How do you cover an oily patch of protein when its rim is polar and charged? This site, on a bacterial DUF721 domain-containing protein, is a mostly helical surface where leucines, isoleucines and a phenylalanine lie alongside histidine, glutamate, lysine and arginine. A binder has to bury the first group while leaving the second with water or a suitable partner.

The target sequence is: MSFQTLKKTLLTSSLITKHGLRKQIEAAVVVEEAQKTLAKVCDDAVAERVRAHSVRAGILVYVTASSPAASEVRARAGEIVRHLAKVLGTTVVKTIIVRIS

The starting minibinder, 63 residues long, is: SKEEDKEFIKELKKFLKMAIKEYNKAKKGKDPFKARTARAIINILRKYLQAMLEKEKKEAEAQ

Folding the sequences together gives this model.
Amino acid sequence: MSFQTLKKTLLTSSLITKHGLRKQIEAAVVVEEAQKTLAKVCDDAVAERVRAHSVRAGILVYVTASSPAASEVRARAGEIVRHLAKVLGTTVVKTIIVRIS
Amino acid sequence: SKEEDKEFIKELKKFLKMAIKEYNKAKKGKDPFKARTARAIINILRKYLQAMLEKEKKEAEAQ
């Protein structure tokens, strides 16, 4: 059993969907993929300074204390969205917001 | 129904066992993002399982 199989099994379960857990599990999976996408689309330095925080209603929030890192993520937001759509097999994330904390 | 509740409990236990296994693999493999995600899934499943078991207990006591 792989981590990918776990994610797929949970997100396709009729019982998970019927009892309203799908959205919570999906959000956790999307946040994990969003974090991995920073290293792939941007670089490791950005990924060290930026955290994938949450997703709601198609909006993915990244948080960072670094203004240069925030600028880099914003500049590549379209690439991040496209990469996530490819990896997830669906367009769950439509918009990226980067908050400086 | 009681039959649907029992099936949901069984599936929650199955998924929880799977998620714990993946969490342990991710920790052993030093993959902190996978481990964080598996833990989040565990927490969600555990909360619902506990709620369902409590519901089942209360229904049994009421009969």
């Amino acid at each position: 059993m792989s981590f990918q199989t776990l994610k797929k099994t949970l997100l396709t379960s009729s019982l998970i969907t019927k009892h309203g857990l799908r959205k919570q599990i999906e959000a956790a999976v999307v946040v994990e993929e969003a974090q991995k996408t920073l290293a792939k689309v941007c670089d490791d330095a950005v990924a060290e300074r930026v955290r994938a925080h949450s997703v709601r209603a198609g909006i993915l929030v990244y948080v960072t204390a670094s203004s240069p890192a925030a600028s880099e993520v914003r500049a590549r937001a379209g690439e991040i969205v496209r990469h996530l759509a490819k990896v997830l097999g669906t367009t769950v994330v439509k918009t990226i917001i980067v908050r400086i904390s | 129904s009681k039959e649907e509740d029992k099936e949901f409990i069984k599936e929650l236990k199955k998924f929880l066992k799977m998620a714990i296994k993946e969490y342990n693999k991710a920790k052993k493999g030093k993959d902190p993002f996978k481990a964080r995600t598996a833990r989040a899934i565990i927490n969600i499943l555990r909360k619902y399982l506990q709620a369902m078991l409590e519901k089942e207990k209360k229904e049994a006591e009421a009969q």

Every structure and effect described here is predicted, and none comes from a measurement.

Two binder helices meet the target. On the first, F8 lies against target L15, H19 and L21, F15 covers the area around target L10 and I16, and M18 and E22 reach the target's N-terminal end. On the second, T37, I41, I44 and Y48 run from target F3 across to L21 and Q24. Each round is compared with the parent sequence, meaning the best design so far.

What does E7Y/F8R/L45V do to the starting design? It brings a large predicted loss. Binder E7 and L45 only graze the target, whereas F8 rests its ring against two target leucines. A charged arginine may sit poorly there, but the variant has no reliable modelled placement, and the three substitutions cannot be separated.

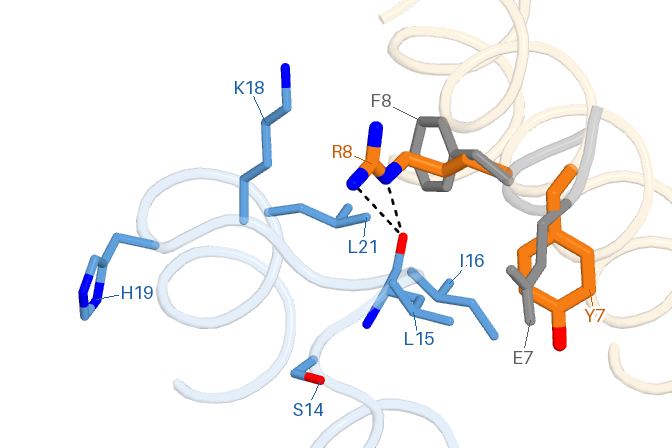
F8R and E7Y near target L15, K18, H19 and L21, with old side chains in gray, new ones in orange and target residues in blue. These views use one predicted model apiece and draw its polar contacts as dashes; the description keeps to bonds found in a majority of the models.

How does M18Y/F33H/R36F fare? This set is expected to hurt. In the parent sequence, the flexible M18 fits against target M1, L6 and T9, while on the second helix F33 touches target Q35 and R36 makes only glancing contact. A rigid tyrosine might fit less easily than methionine, though no dependable complex emerges to confirm it.

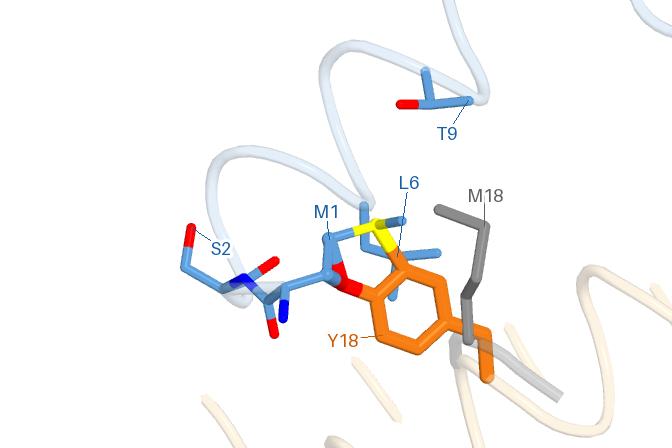
M18Y beside target M1, S2, L6 and T9.

What happens with F8E/L12A/R36K? The modelled interface deteriorates. Binder E8 stays against target L15 and H19, adding a salt bridge to K18 and a hydrogen bond to H19, but no longer reaches L21. A12 hardly meets the target and K36 has no lasting partner. Elsewhere, binder E11 gains a hydrogen bond to target S13, Y48 loses its bond to target Q24, and M18 leaves target T9. The new polar contacts apparently fail to repay the losses.

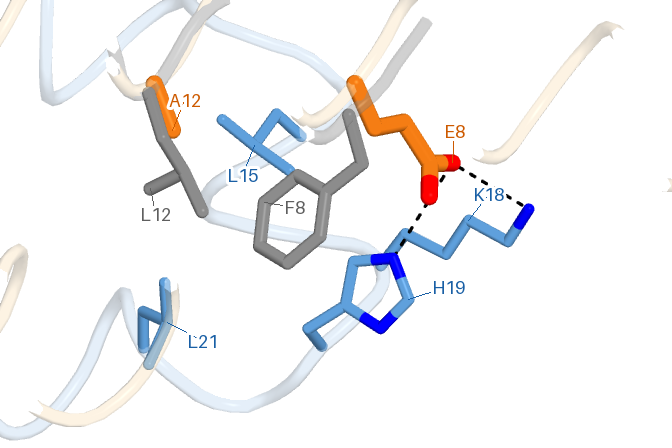
F8E and L12A with target L15, K18, H19 and L21.

And E4Q/F8L/F15D, all on the first helix? These are predicted to impair binding. E4Q removes the charge that pairs with target K18, F8L trims a hydrophobic side chain, and F15D puts a carboxylate where a ring covered target L10 and I16. Burying that charge is a plausible cost, although how this variant would dock is uncertain.

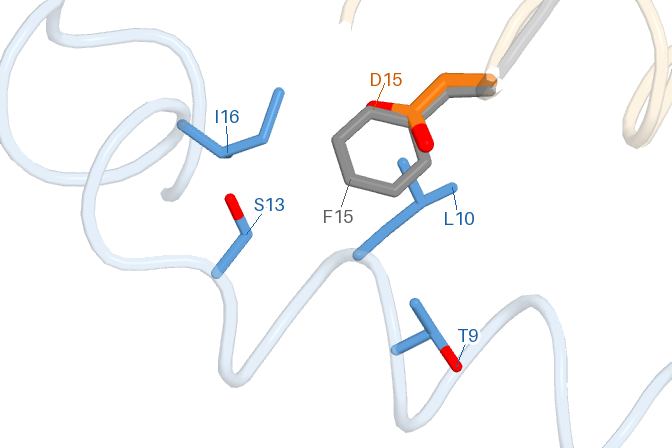
F15D, with the variant overlaid on the parent pose, near target T9, L10, S13 and I16.

Where does E11W/K25L/R36W lead? It leads to a predicted loss. Binder E11 originally leans on target L15, and K25 donates a hydrogen bond to the backbone of target M1, which a leucine side chain cannot do. The two tryptophans also add considerable bulk. With no trustworthy arrangement for the variant, the cause stays open.

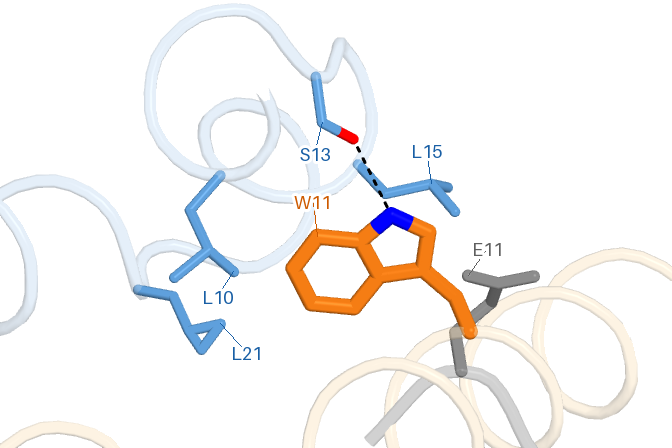
E11W among target L10, S13, L15 and L21.

What comes of F15M/A19V/K34T? The combination is predicted to be tolerated, with no real gain, so the parent sequence stays. Binder M15 holds target L10 and I16 but gives up T9 and S13. V19 reaches target L6 more fully than alanine did, and T34 keeps the contact with target F3. Packing is both gained and lost elsewhere, and the changes seem to cancel.

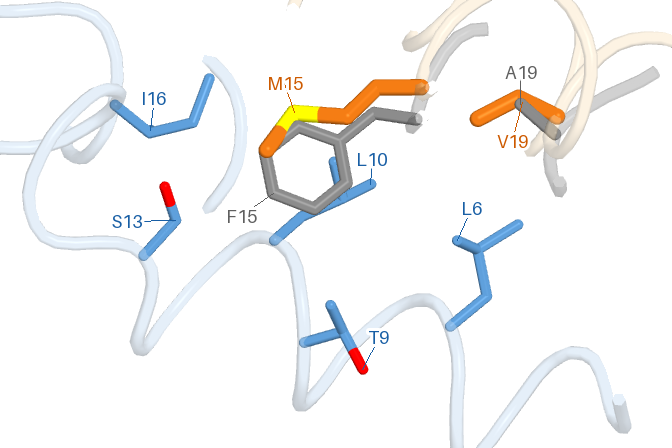
F15M and A19V facing target L6, T9, L10, S13 and I16.

How about F15M/M18L/E22R? This is predicted to be severely damaging. Binder E22 normally nestles against target S2, F3 and L6 and hydrogen bonds to the F3 backbone. Arginine reverses its charge and cannot accept such a bond. Since F15M was tolerated in other company, suspicion falls on E22R or the branched leucine at 18, but there is no credible bound structure to settle it.

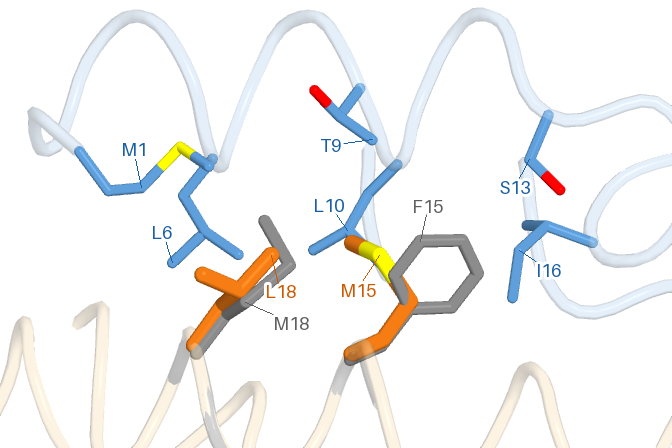
F15M and M18L, superimposed on the parent pose, with target M1, L6, T9, L10 and I16.

What is the effect of A19Y/E22I/R36A? It is expected to hurt badly. Isoleucine cannot reproduce binder E22's hydrogen bond to target F3, tyrosine may crowd the space beside target L6, and alanine strips the side chain from the loosely engaged R36. These are inferences from the parent sequence, because the variant finds no convincing position.

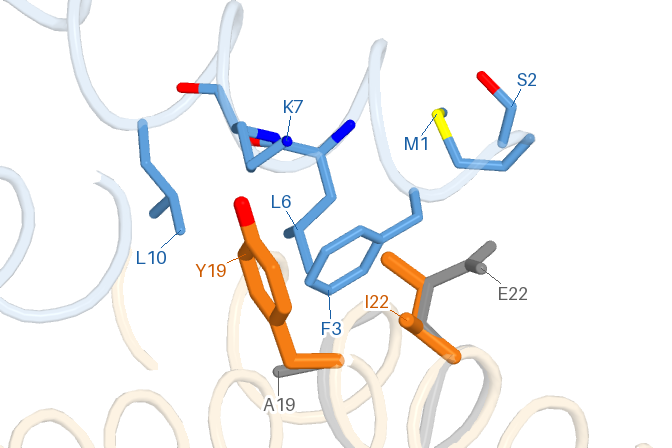
E22I and A19Y, placed on the parent pose, near target S2, F3, L6 and K7.

What does M18W do alone? It is predicted to impair binding. The methionine it replaces lies along target M1, L6 and T9, and the tryptophan variant cannot be placed with confidence. Here the loss belongs to a single substitution. Together with the earlier set containing M18Y, it suggests that this spot accommodates a large, rigid ring poorly.

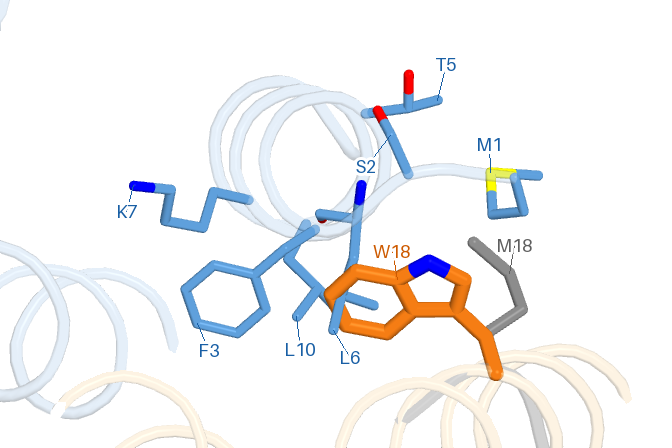
M18W, overlaid on the parent pose, with target M1, F3, T5 and L6.

How does the interface respond to E22R/T37E/Y48F? The predicted loss is large. Besides reversing the charge at binder position 22, this set puts an acid where T37 touches target F3 and E32, inviting repulsion from the latter. It also deletes the Y48 hydroxyl that bonds to target Q24. Any of these could contribute, and the variant's binding geometry is unresolved.

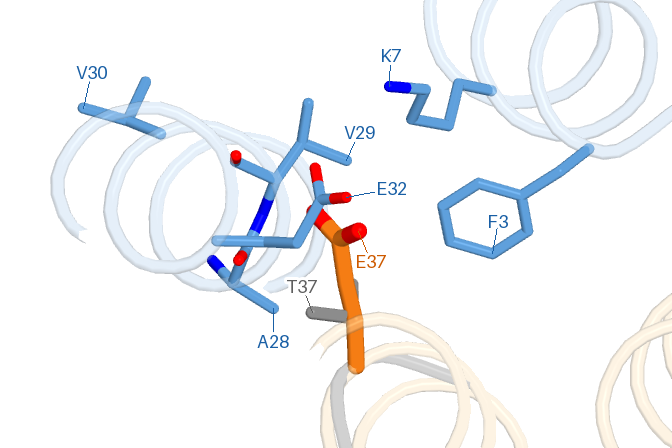
T37E, set onto the parent pose, beside target F3, K7, A28 and E32.

What does F8T do alone? The modelled interface improves greatly, and this variant becomes the parent sequence. The small threonine still meets target L15 and H19 but relinquishes L21. Around it, binder L12 settles against target L15, and Y48 trades its hydrogen bond with target Q24 for packing and a hydrogen bond with H19. The salt bridge from binder E4 to target K18 disappears.

Perhaps removing the ring lets neighbouring side chains close in. Arginine, glutamate and leucine at position 8 all appeared in losing sets, but each is longer than threonine and came with other substitutions.

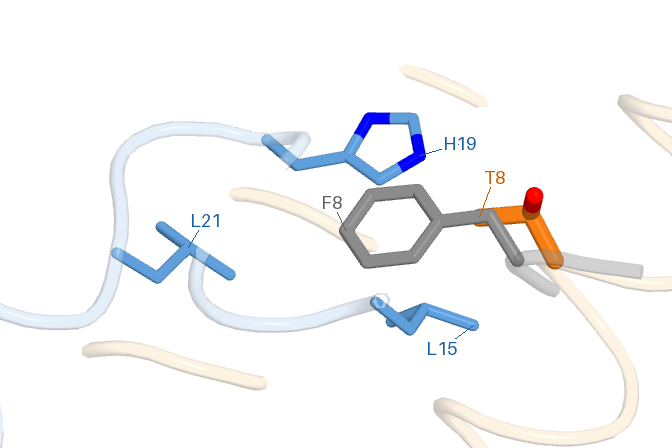
F8T next to target L15, H19 and L21.

With T8 in place, what follows from F15L/E22Q/R36L? Binding is predicted to suffer heavily. Binder L15 retains target L10 and I16 but loses S13. Q22 still bonds to the target backbone, at M1 and F3, though it packs less widely. L36 escapes the like charge of target R51 but forfeits a hydrogen bond to the A52 backbone. Binder A19 and K25 also lose their holds on target L6 and M1, so the damage may be cumulative.

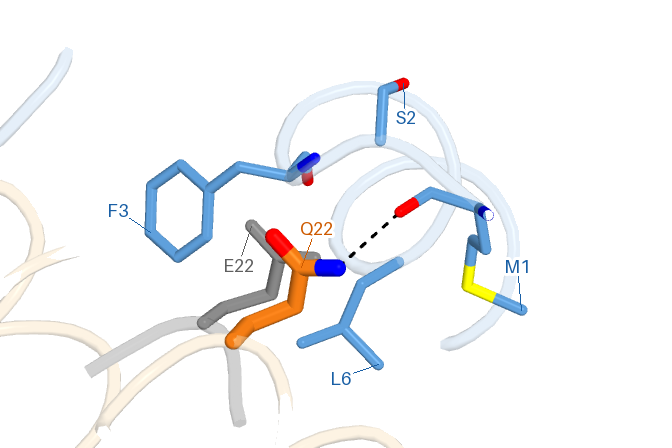
E22Q with target M1, S2, F3 and L6.

How does F15Y/M18Q/Y48E turn out? It is predicted to be advantageous, and all three substitutions carry forward. Binder Y15 keeps a ring on target L10 and I16 while adding a hydrogen bond to S13, chemistry that seems suited to the edge of an oily patch. The slender Q18 remains against target M1 and L6, and E48 preserves both the bond to target H19 and the packing with L21.

On the second helix, A38 and I44 pick up target F3 and L21, although the first helix loses some contact with target M1 and L6. No single substitution can claim the gain.

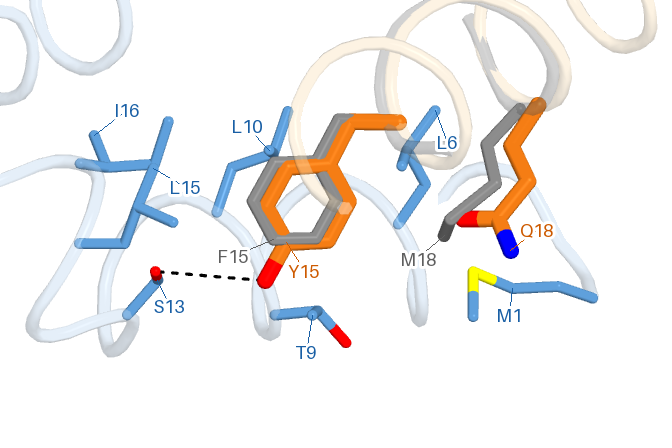
F15Y and M18Q alongside target M1, L6, L10, S13 and I16.

What about A19E/E22L/L45F? The modelled interface deteriorates sharply. The binder adopts a different pose, with E19 forming a salt bridge to target R22 and F45 lying on target L21. Binder position 22, now leucine, has left target S2 and F3. The new contacts appear to be a poor exchange for the original fit at the target's N-terminus.

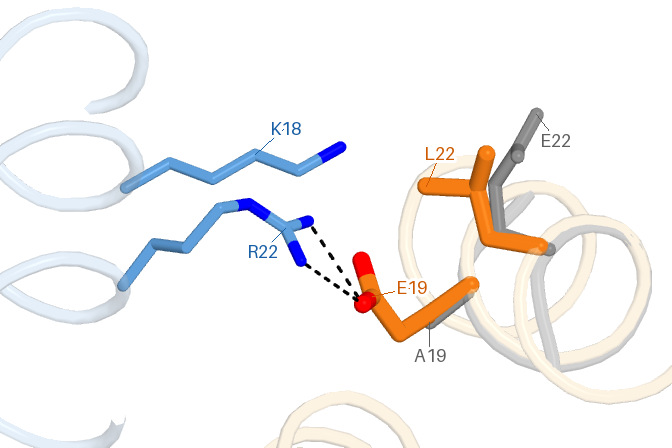
E22L and A19E near target K18 and R22, with the old binder laid onto the new pose.

What does A60K contribute? It is predicted to be neutral and is not kept. This position sits near the end of the binder's second helix, where neither alanine nor lysine has a persistent partner on the target, which probably explains the indifference.

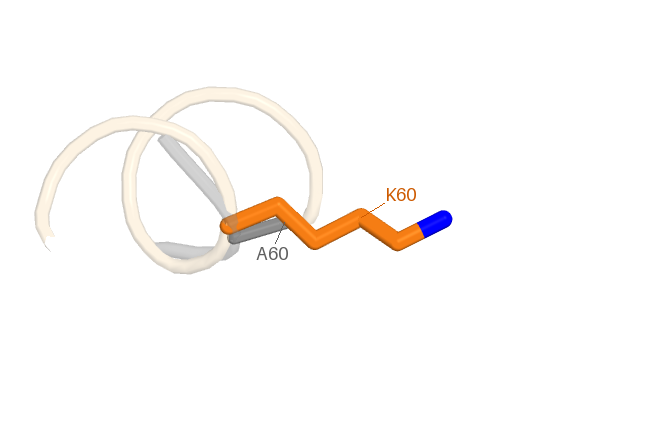
A60K, with no target residue near enough to draw.

What happens with A19T/F33D/T37A? The result is a predicted gain, making this the new parent sequence. Binder T19 rests on target L6, which alanine only brushed. D33 keeps the contact with target Q35 and adds a salt bridge to R51, while A37 stays against target F3 and E32 but lets go of A28. Binder Y15 and I41 also gain packing with target S13 and I25, respectively. Charge pairing and a closer fit may both help, though their shares are unknown.

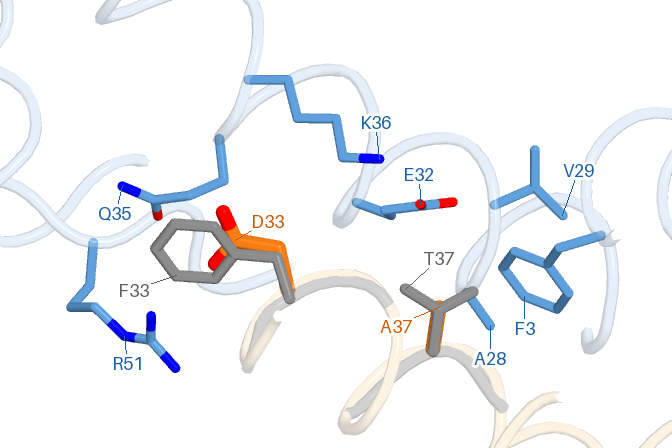
T37A and F33D with target F3, A28, E32, Q35 and R51.

That variant is the best design overall, combining F8T, F15Y/M18Q/Y48E and A19T/F33D/T37A for a large predicted improvement over the start and a confidently modelled interface.

Its sequence is: SKEEDKETIKELKKYLKQTIKEYNKAKKGKDPDKARAARAIINILRKELQAMLEKEKKEAEAQ

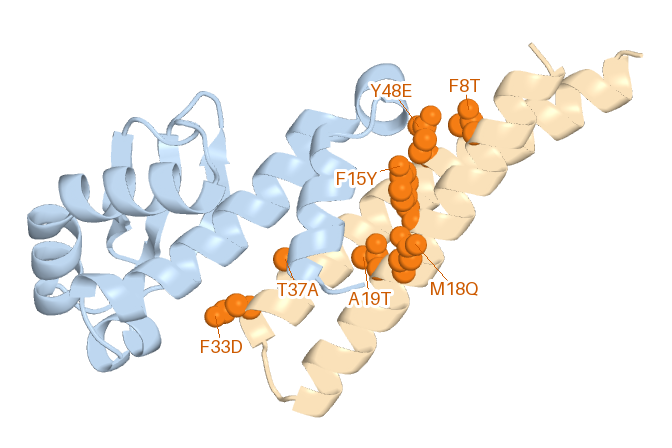
The whole final complex, with the target pale blue, the binder pale orange and side chains that differ from the start as orange spheres.

For this target, the predictions favor a hydrophobic centre with well-placed polar groups around it. Binder I41 and I44 cover target F3, L10, L21 and I25, helped by the small A37 and A38 against F3. Position 15 suits a side chain that can cover target L10 and I16, with tyrosine also bonding to S13. At position 8, beside target L15 and H19, compact threonine is strongly preferred to phenylalanine, the one gain traced to a single substitution.

The remaining preferences rest mostly on combined changes. They point to a slim, flexible residue at 18 and a modest one at 19, near target M1 and L6, and to glutamate at 22 for the target F3 backbone. They also favor aspartate at 33 opposite target R51, and a residue at 48 that can bond to target H19 while lying along L21. Every set replacing binder E22 or R36 brings a predicted loss, so both are best retained. Large rings at 18 or 19, and acids at 15, 19 or 37, likewise appear only in designs expected to bind less well.